Client: The target is a cyclase from Flavobacteriaceae, possibly just one domain of it: MTLFFNARYPYIDINSGGSINGYINAVKSGLMVVDNDTKIIPGHGNLSNKAEYLTFLNMLETVKAAVLKEIENGKTEDEVSENTSLTKTYDDLGYGDHFINSKKMRRTVYQSLKN

The starting binder is a nanobody: EVQLVESGGGLVQPGGSLRLSCTTSTSLLIIEISGWYRQAPGKQRELVASIDIDGDTDYADSMKGRFTISRDNARNTVFLEMNNLTTEDTAVYYCNALLPIGAGINMDYWGQGTQVTVSS

Backbone model:
């Protein structure tokens, strides 16, 4: 059994030019070629179906919007990283119990949006 | 295809120590994050520890101070040193690695797991 990005926060490599917007765009591009039975991650893992892919996209856009609102309200990186309410919906579903925890997700999205 | 092979599991007494190894078929220099999960009977798989490409480590709260993750880039191996083991550490331990596949998307690779049994 293999876990993919289904119910966990992604790694976004800011230092190599990655961004939350770039990740969202990549996920959207994958959706344009995926049907309900199409695997989208090669190798050992099981493919997310289209509904799971859309759920993951919705998570990205929800967290982005929450962090962007904090930035618009003048909050700092540290304030955003400590504000658990910004990710609570997905934290409660276990998204942060993986390599990228909830605090790192909030910080990375902040860093991506400020640059 | 990237393969991960775990080793070092076995039977150990409470208070004992084990060192798990995860050897990858690819360079650790291209793996974004790697680490260890475990799954005890009847429980969900849980993160134990992770190490990223820069060498930064993270640990689940219950493992703090007892477990140490490290890498040997020359041997393409990720280690988990486990100390002061208790019966609650009994589980199958899985190696996991994230590799970039382009377009900002990462792919997971999993090992087959190695059994750790802590019993007197």
């Amino acid at each position: 059994m293999t876990l993919f990005f289904n119910a966990r926060y992604p790694y976004i490599d800011i230092n190599s030019g990655g961004s939350i917007n770039g990740y969202i765009n990549a996920v959207k591009s994958g959706l344009m070629v995926v049907d309900n039975d199409t695997k989208i991650i090669p190798g050992h893992g099981n493919l997310s179906n289209k509904a799971e892919y859309l759920t993951f996209l919705n998570m990205l856009e929800t967290v982005k919007a929450a962090v962007l609102k904090e930035i618009e309200n003048g909050k700092t990186e540290d304030e955003v990283s400590e504000n658990t309410s910004l990710t609570k919906t997905y934290d409660d579903l276990g998204y942060g119990d993986h390599f990228i925890n909830s605090k790192k997700m909030r910080r990375t999205v902040y860093q991506s949006l400020k640059n | 295809e990237v393969q991960l092979v775990e080793s070092g599991g076995g039977l150990v007494q409470p208070g004992g120590s084990l060192r798990l190894s995860c050897t990858t078929s690819t360079s650790l220099l291209i793996i974004e994050i790697s680490g260890w999960y475990r799954q005890a009977p009847g429980k969900q798989r849980e993160l134990v520890a992770s190490i990223d490409i820069d060498g930064d480590t993270d640990y689940a709260d219950s493992m703090k101070g007892r477990f140490t993750i490290s890498r040997d880039n020359a041997r393409n191996t990720v280690f988990l040193e486990m100390n002061n083991l208790t019966t609650e550490d009994t589980a199958v331990y899985y190696c996991n690695a994230l590799l970039p596949i382009g377009a900002g998307i990462n792919m997971d690779y999993w090992g087959q797991g190695t059994q750790v049994t802590v019993s007197s």

What is the site like?

Consultant: It combines a helical surface of the target, including Tyr23, Gly30, Val33 and Tyr53, with loops carrying Arg8, Tyr11, Asp13 and Phe99. The starting nanobody has no reliably modelled placement. Every structure here is a prediction, and effects on binding are computed from those structures, not measured. Numbering is sequential along each chain, with no antibody scheme. Each variant is compared with the parent, the best design so far.

Client: What does E32D do in the binder's CDR1?

Consultant: It is predicted to be neutral, so the parent stays. The shorter Asp32 lies against target Tyr11, but also near target Asp13, whose negative charge should repel it.

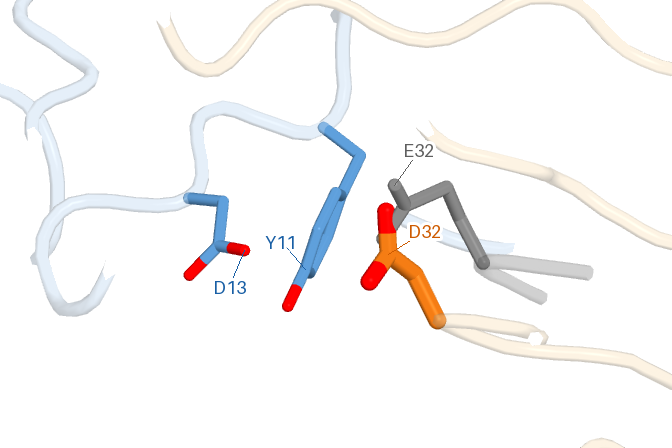
E32D beside target Tyr11 and Asp13, with the old side chain gray, the new one orange and target residues blue. Throughout, dashed lines are the polar contacts of just the one model drawn; only those that persist from model to model count as bonds in the text.

Client: And G102F, in CDR3?

Consultant: A large predicted gain, making this the new parent. Glycine has no side chain to offer, whereas Phe102 settles against target Gly30, Val33, Val34, Ile40 and Tyr53. Covering this mostly nonpolar patch with an aromatic ring probably anchors a binder that previously had no clear placement.

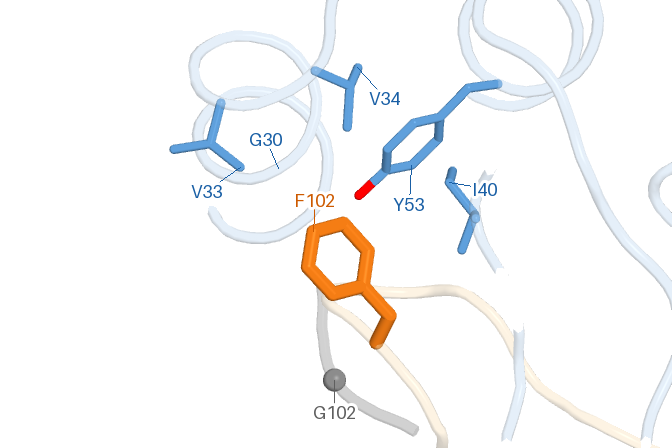
G102F with target Gly30, Val33, Val34, Ile40 and Tyr53, the old binder laid onto the new pose.

Client: What about I101Q, next door?

Consultant: That swap is predicted to be deleterious and is dropped. Neither side chain touches the target consistently. Binder Ala103 picks up target Ala26, but binder Asn106 loses its hydrogen bond to target Tyr23, so the effect may be indirect, through the shape of CDR3.

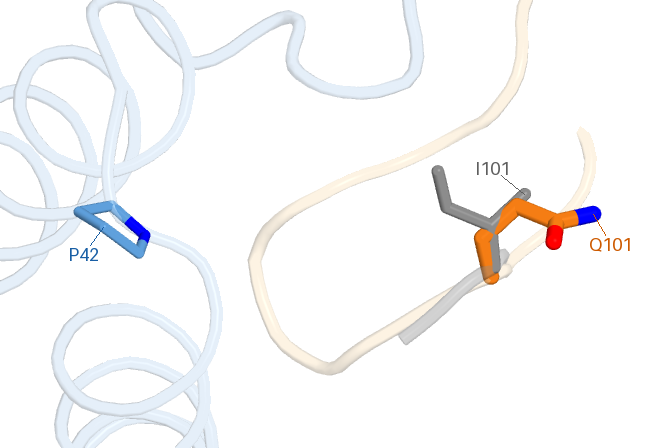
I101Q with target Pro42.

Client: How does G104W/M107L fare, both in CDR3?

Consultant: It brings a large predicted loss. In the parent, the Gly104 backbone hydrogen-bonds to target Tyr23, while Met107 has no lasting contact. The variant cannot be placed with confidence, and this pair alone cannot tell us which swap is responsible.

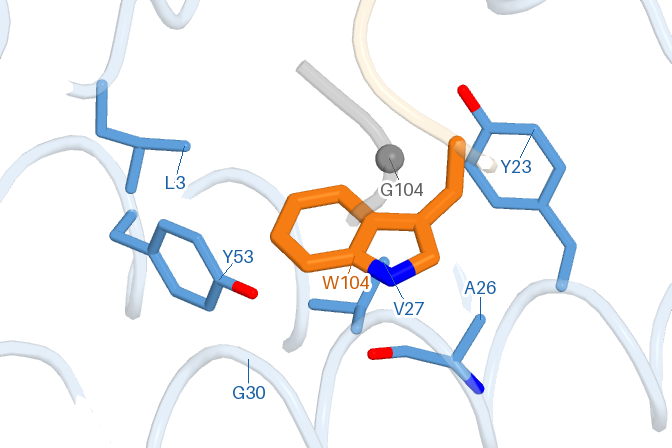
G104W with target Tyr23, Ala26, Val27, Gly30 and Tyr53.

Client: And G104K by itself?

Consultant: This is predicted to be strongly deleterious. Lys104 meets target Gly22, the backbone bond to Tyr23 disappears, and the binder shifts. Binder Ile105 gains target Ala26 and binder Asn106 gains target Tyr11, but binder Ile53 leaves Tyr11, and Phe102 leaves target Gly30 and Tyr53. The original arrangement seems to have little room for a long side chain here.

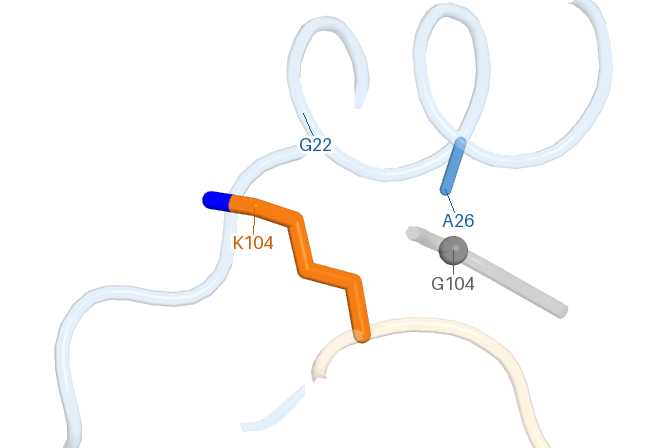
G104K with target Gly22 and Ala26, the old binder laid onto the new pose.

Client: What happens with S34N in CDR1?

Consultant: A large predicted loss, so Ser34 stays. The serine only grazes target Phe99, and with asparagine the model no longer finds a dependable placement. The bigger amide may crowd its surroundings, though that faint contact hardly explains so large an effect.

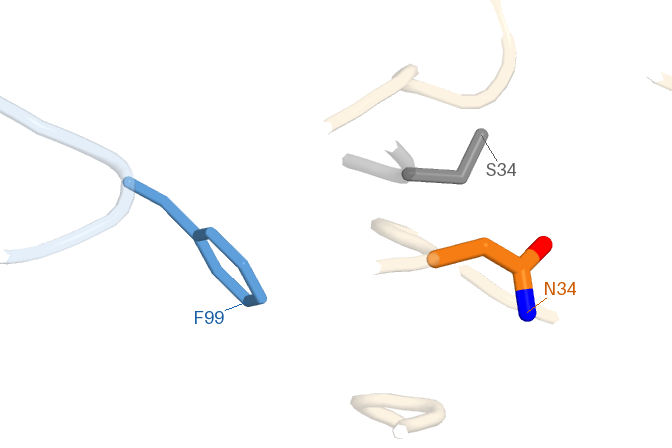
S34N with target Phe99.

Client: What about N106Q in CDR3?

Consultant: It is predicted to be beneficial and joins G102F in the parent. Asn106 hydrogen-bonds to target Tyr23. Gln106 keeps that bond, adds one to the backbone of target Tyr11, and rests against Pro10 and Tyr11. The extra methylene apparently lets the same amide group bridge the target's helix and loop.

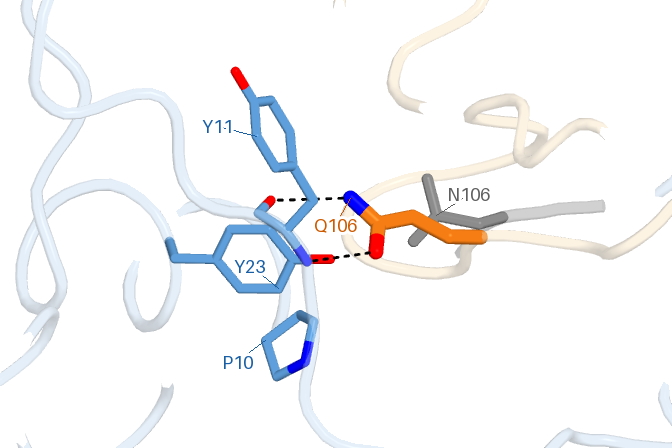
N106Q with target Pro10, Tyr11 and Tyr23.

Client: And I33F in CDR1?

Consultant: The outcome is a large predicted loss. Both side chains touch target Tyr11, Phe99 and Ile100, but with phenylalanine, hydrogen bonds vanish from binder Asp52 to Tyr11 and from binder Gln106 to target Tyr23. The ring may fit this space poorly and push its neighbours out of line.

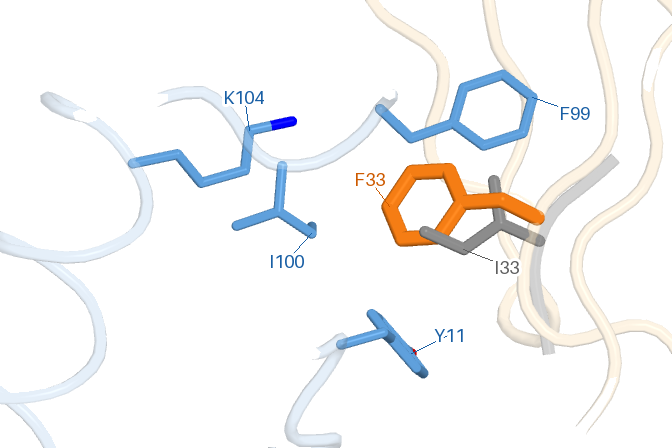
I33F with target Tyr11, Phe99, Ile100 and Lys104.

Client: What does I105L do in CDR3?

Consultant: It is predicted to be neutral, leaving the parent as it is. Ile105 touches the target's Leu47 and Tyr53; leucine keeps Tyr53 and trades Leu47 for target Phe4. One nonpolar contact replaces another, which plausibly evens out.

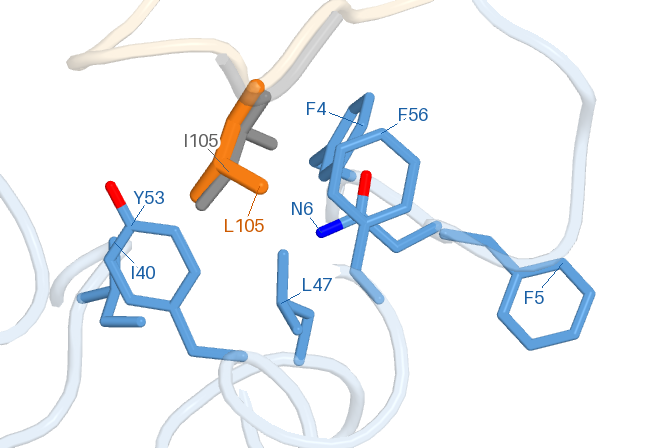
I105L with target Phe4, Leu47 and Tyr53.

Client: And L98F, also in CDR3?

Consultant: That one is predicted to be strongly deleterious. Leu98 lies against target Arg8 and Phe99. The ring keeps both and adds target Tyr11, while binder Gln106 gains a close contact with target Tyr23. These contacts do not explain the loss, although a rigid ring might be awkward to accommodate.

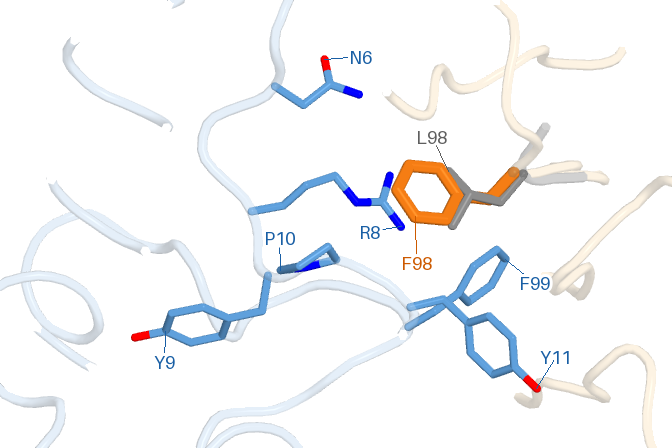
L98F with target Arg8, Tyr11 and Phe99.

Client: What does S34N do now that the parent carries Gln106?

Consultant: It gives a predicted loss again, though a smaller one. Asn34 just brushes target Phe99, as serine does, but binder Ile33 loses target Ile100 and Gln106 loses its bond to target Tyr23. Both results suggest that the larger side chain disturbs the surrounding fit.

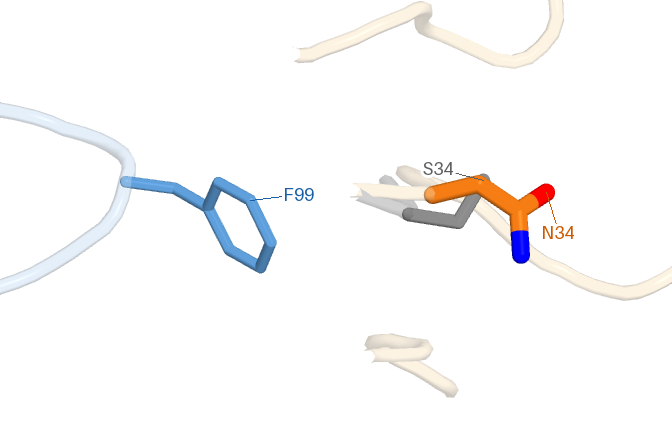
S34N with target Phe99.

Client: How about I30K/E32L in CDR1?

Consultant: The pair is a predicted gain, and both swaps enter the parent. Binder position 30 has no consistent target contact before or after. Leu32 lies against target Tyr11, as Glu32 did. A nonpolar side chain may suit that ring better, and losing an acid may help near target Asp13, but neither swap is tested alone, so neither gets the credit.

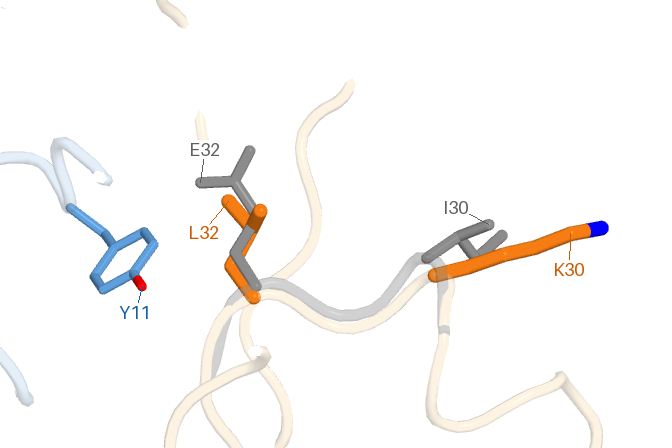
I30K/E32L with target Tyr11.

Client: And M107A in CDR3?

Consultant: No real change is predicted, and Met107 stays. The methionine has no persistent target contact. In the variant, both Ala107 and binder Ile101 touch target Phe4, which apparently adds little.

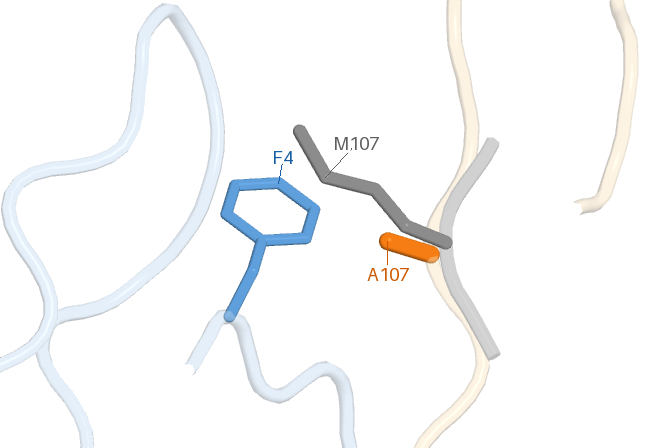
M107A with target Phe4.

Client: What about I105L on this parent?

Consultant: Again it is predicted to be neutral and is not kept. Here Ile105 sits against target Phe5 and Tyr53, and leucine also reaches target Phe56. This aromatic patch seems to accept either branched side chain.

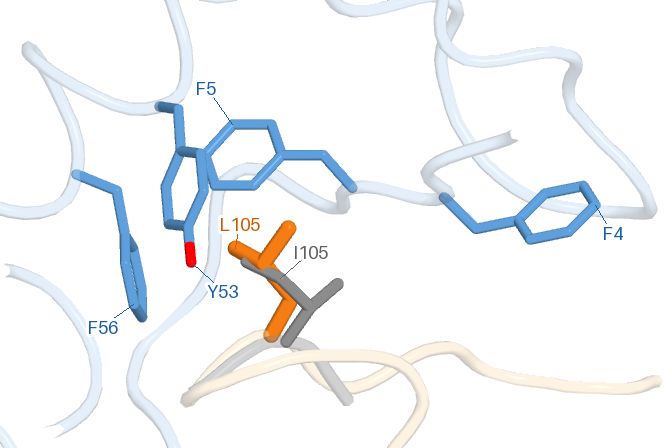
I105L with target Phe5, Tyr53 and Phe56.

Client: And I33L in CDR1?

Consultant: That is a predicted loss. Leucine meets the same target residues, Tyr11, Phe99 and Ile100, so the contacts give no explanation. Since phenylalanine also does worse, the particular shape of isoleucine, branched next to the backbone, may be what matters.

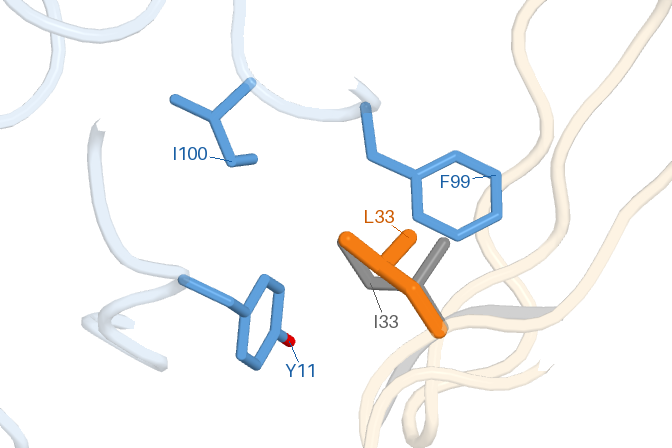
I33L with target Tyr11, Phe99 and Ile100.

Client: What does G104W do on its own?

Consultant: It is predicted to be deleterious, so Gly104 remains. Trp104 keeps the backbone bond to target Tyr23 and covers target Ala26, Val27, Gly30 and Tyr53. However, binder Phe102 loses Gly30 and Tyr53, and binder Ala103 loses its backbone bond to Tyr53. Like lysine, tryptophan seems to gain its own contacts at the expense of Phe102.

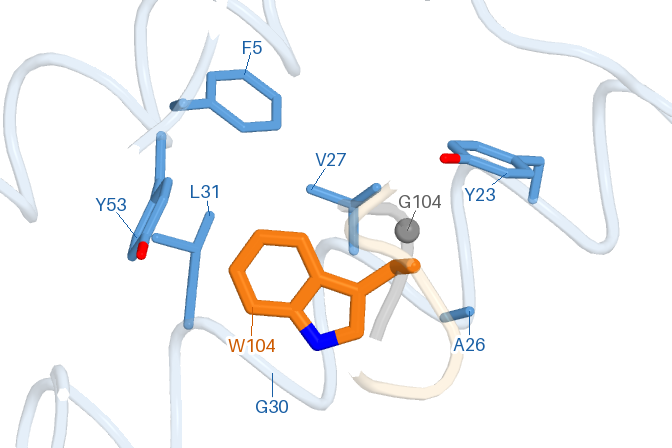
G104W with target Tyr23, Ala26, Val27, Gly30 and Tyr53.

Client: And A103Y in CDR3?

Consultant: The prediction is neutral, and the parent is unchanged. Tyr103 preserves alanine's backbone hydrogen bond to target Tyr53 and adds contact with target Ser29 and Gly30. Binder Met107 gains target Phe4, while Phe102 gives up Gly30. These changes may roughly cancel.

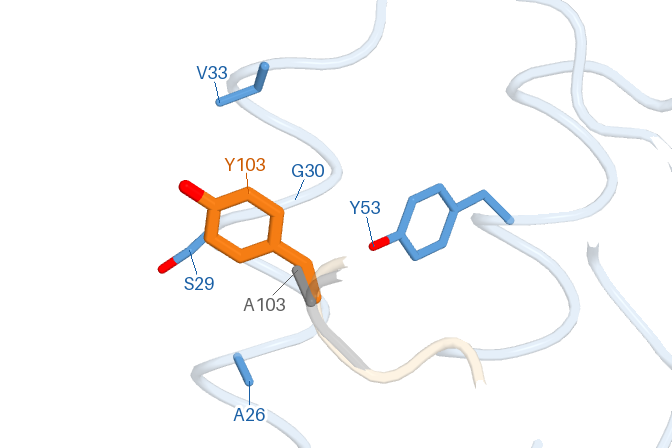
A103Y with target Ser29, Gly30 and Tyr53.

Client: Which design is best overall?

Consultant: The one carrying I30K/E32L/G102F/N106Q. It is a large predicted gain over the start, although its modelled interface is only moderately confident and real binding is unknown. Its sequence is: EVQLVESGGGLVQPGGSLRLSCTTSTSLLKILISGWYRQAPGKQRELVASIDIDGDTDYADSMKGRFTISRDNARNTVFLEMNNLTTEDTAVYYCNALLPIFAGIQMDYWGQGTQVTVSS

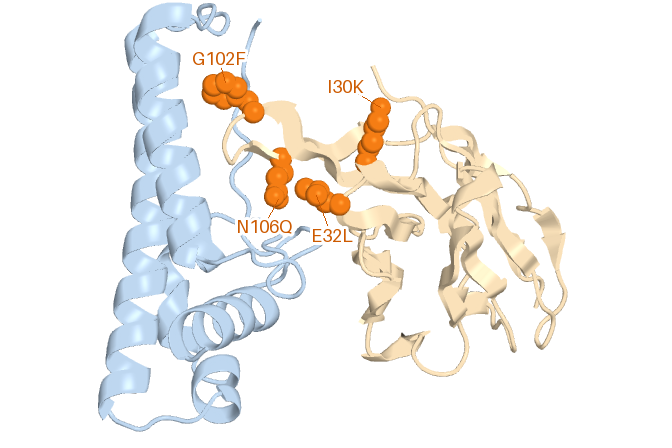
The final complex, with the target pale blue, the binder pale orange and the side chains that differ from the start as orange spheres.

Client: So what does this target want from a binder?

Consultant: On the helical side, the predictions favor an aromatic ring at binder position 102, against target Gly30, Val33 and Tyr53. Binder positions 103 and 104 hydrogen-bond through their backbones to target Tyr53 and Tyr23. Position 103 tolerates alanine or tyrosine, while 104 does best as glycine. Isoleucine or leucine serves at 105, and glutamine at 106 links Tyr23 to the target's Tyr11 loop.

On the loop side, they favor binder Ile33 and Leu98 against target Phe99, with a small serine at 34. Binder Tyr37, Leu47, Ser50 and Asn96 also surround Phe99, and Tyr37 bonds to its backbone. Target Tyr11 meets binder Leu32, Ile33, Asp52 and Ile53, with Leu32 supported only in combination with Lys30. Binder Asp108 forms a salt bridge with target Arg8, while binder Asp54 remains close to the like-charged target Asp13. Several of these contacts are untested by any swap.

The predictions argue against bulk at binder positions 34, 98 and 104, leucine or phenylalanine at 33, and glutamine at 101. Above all, they discourage new contacts that displace Phe102 or break the hydrogen bonds to target Tyr11 and Tyr23.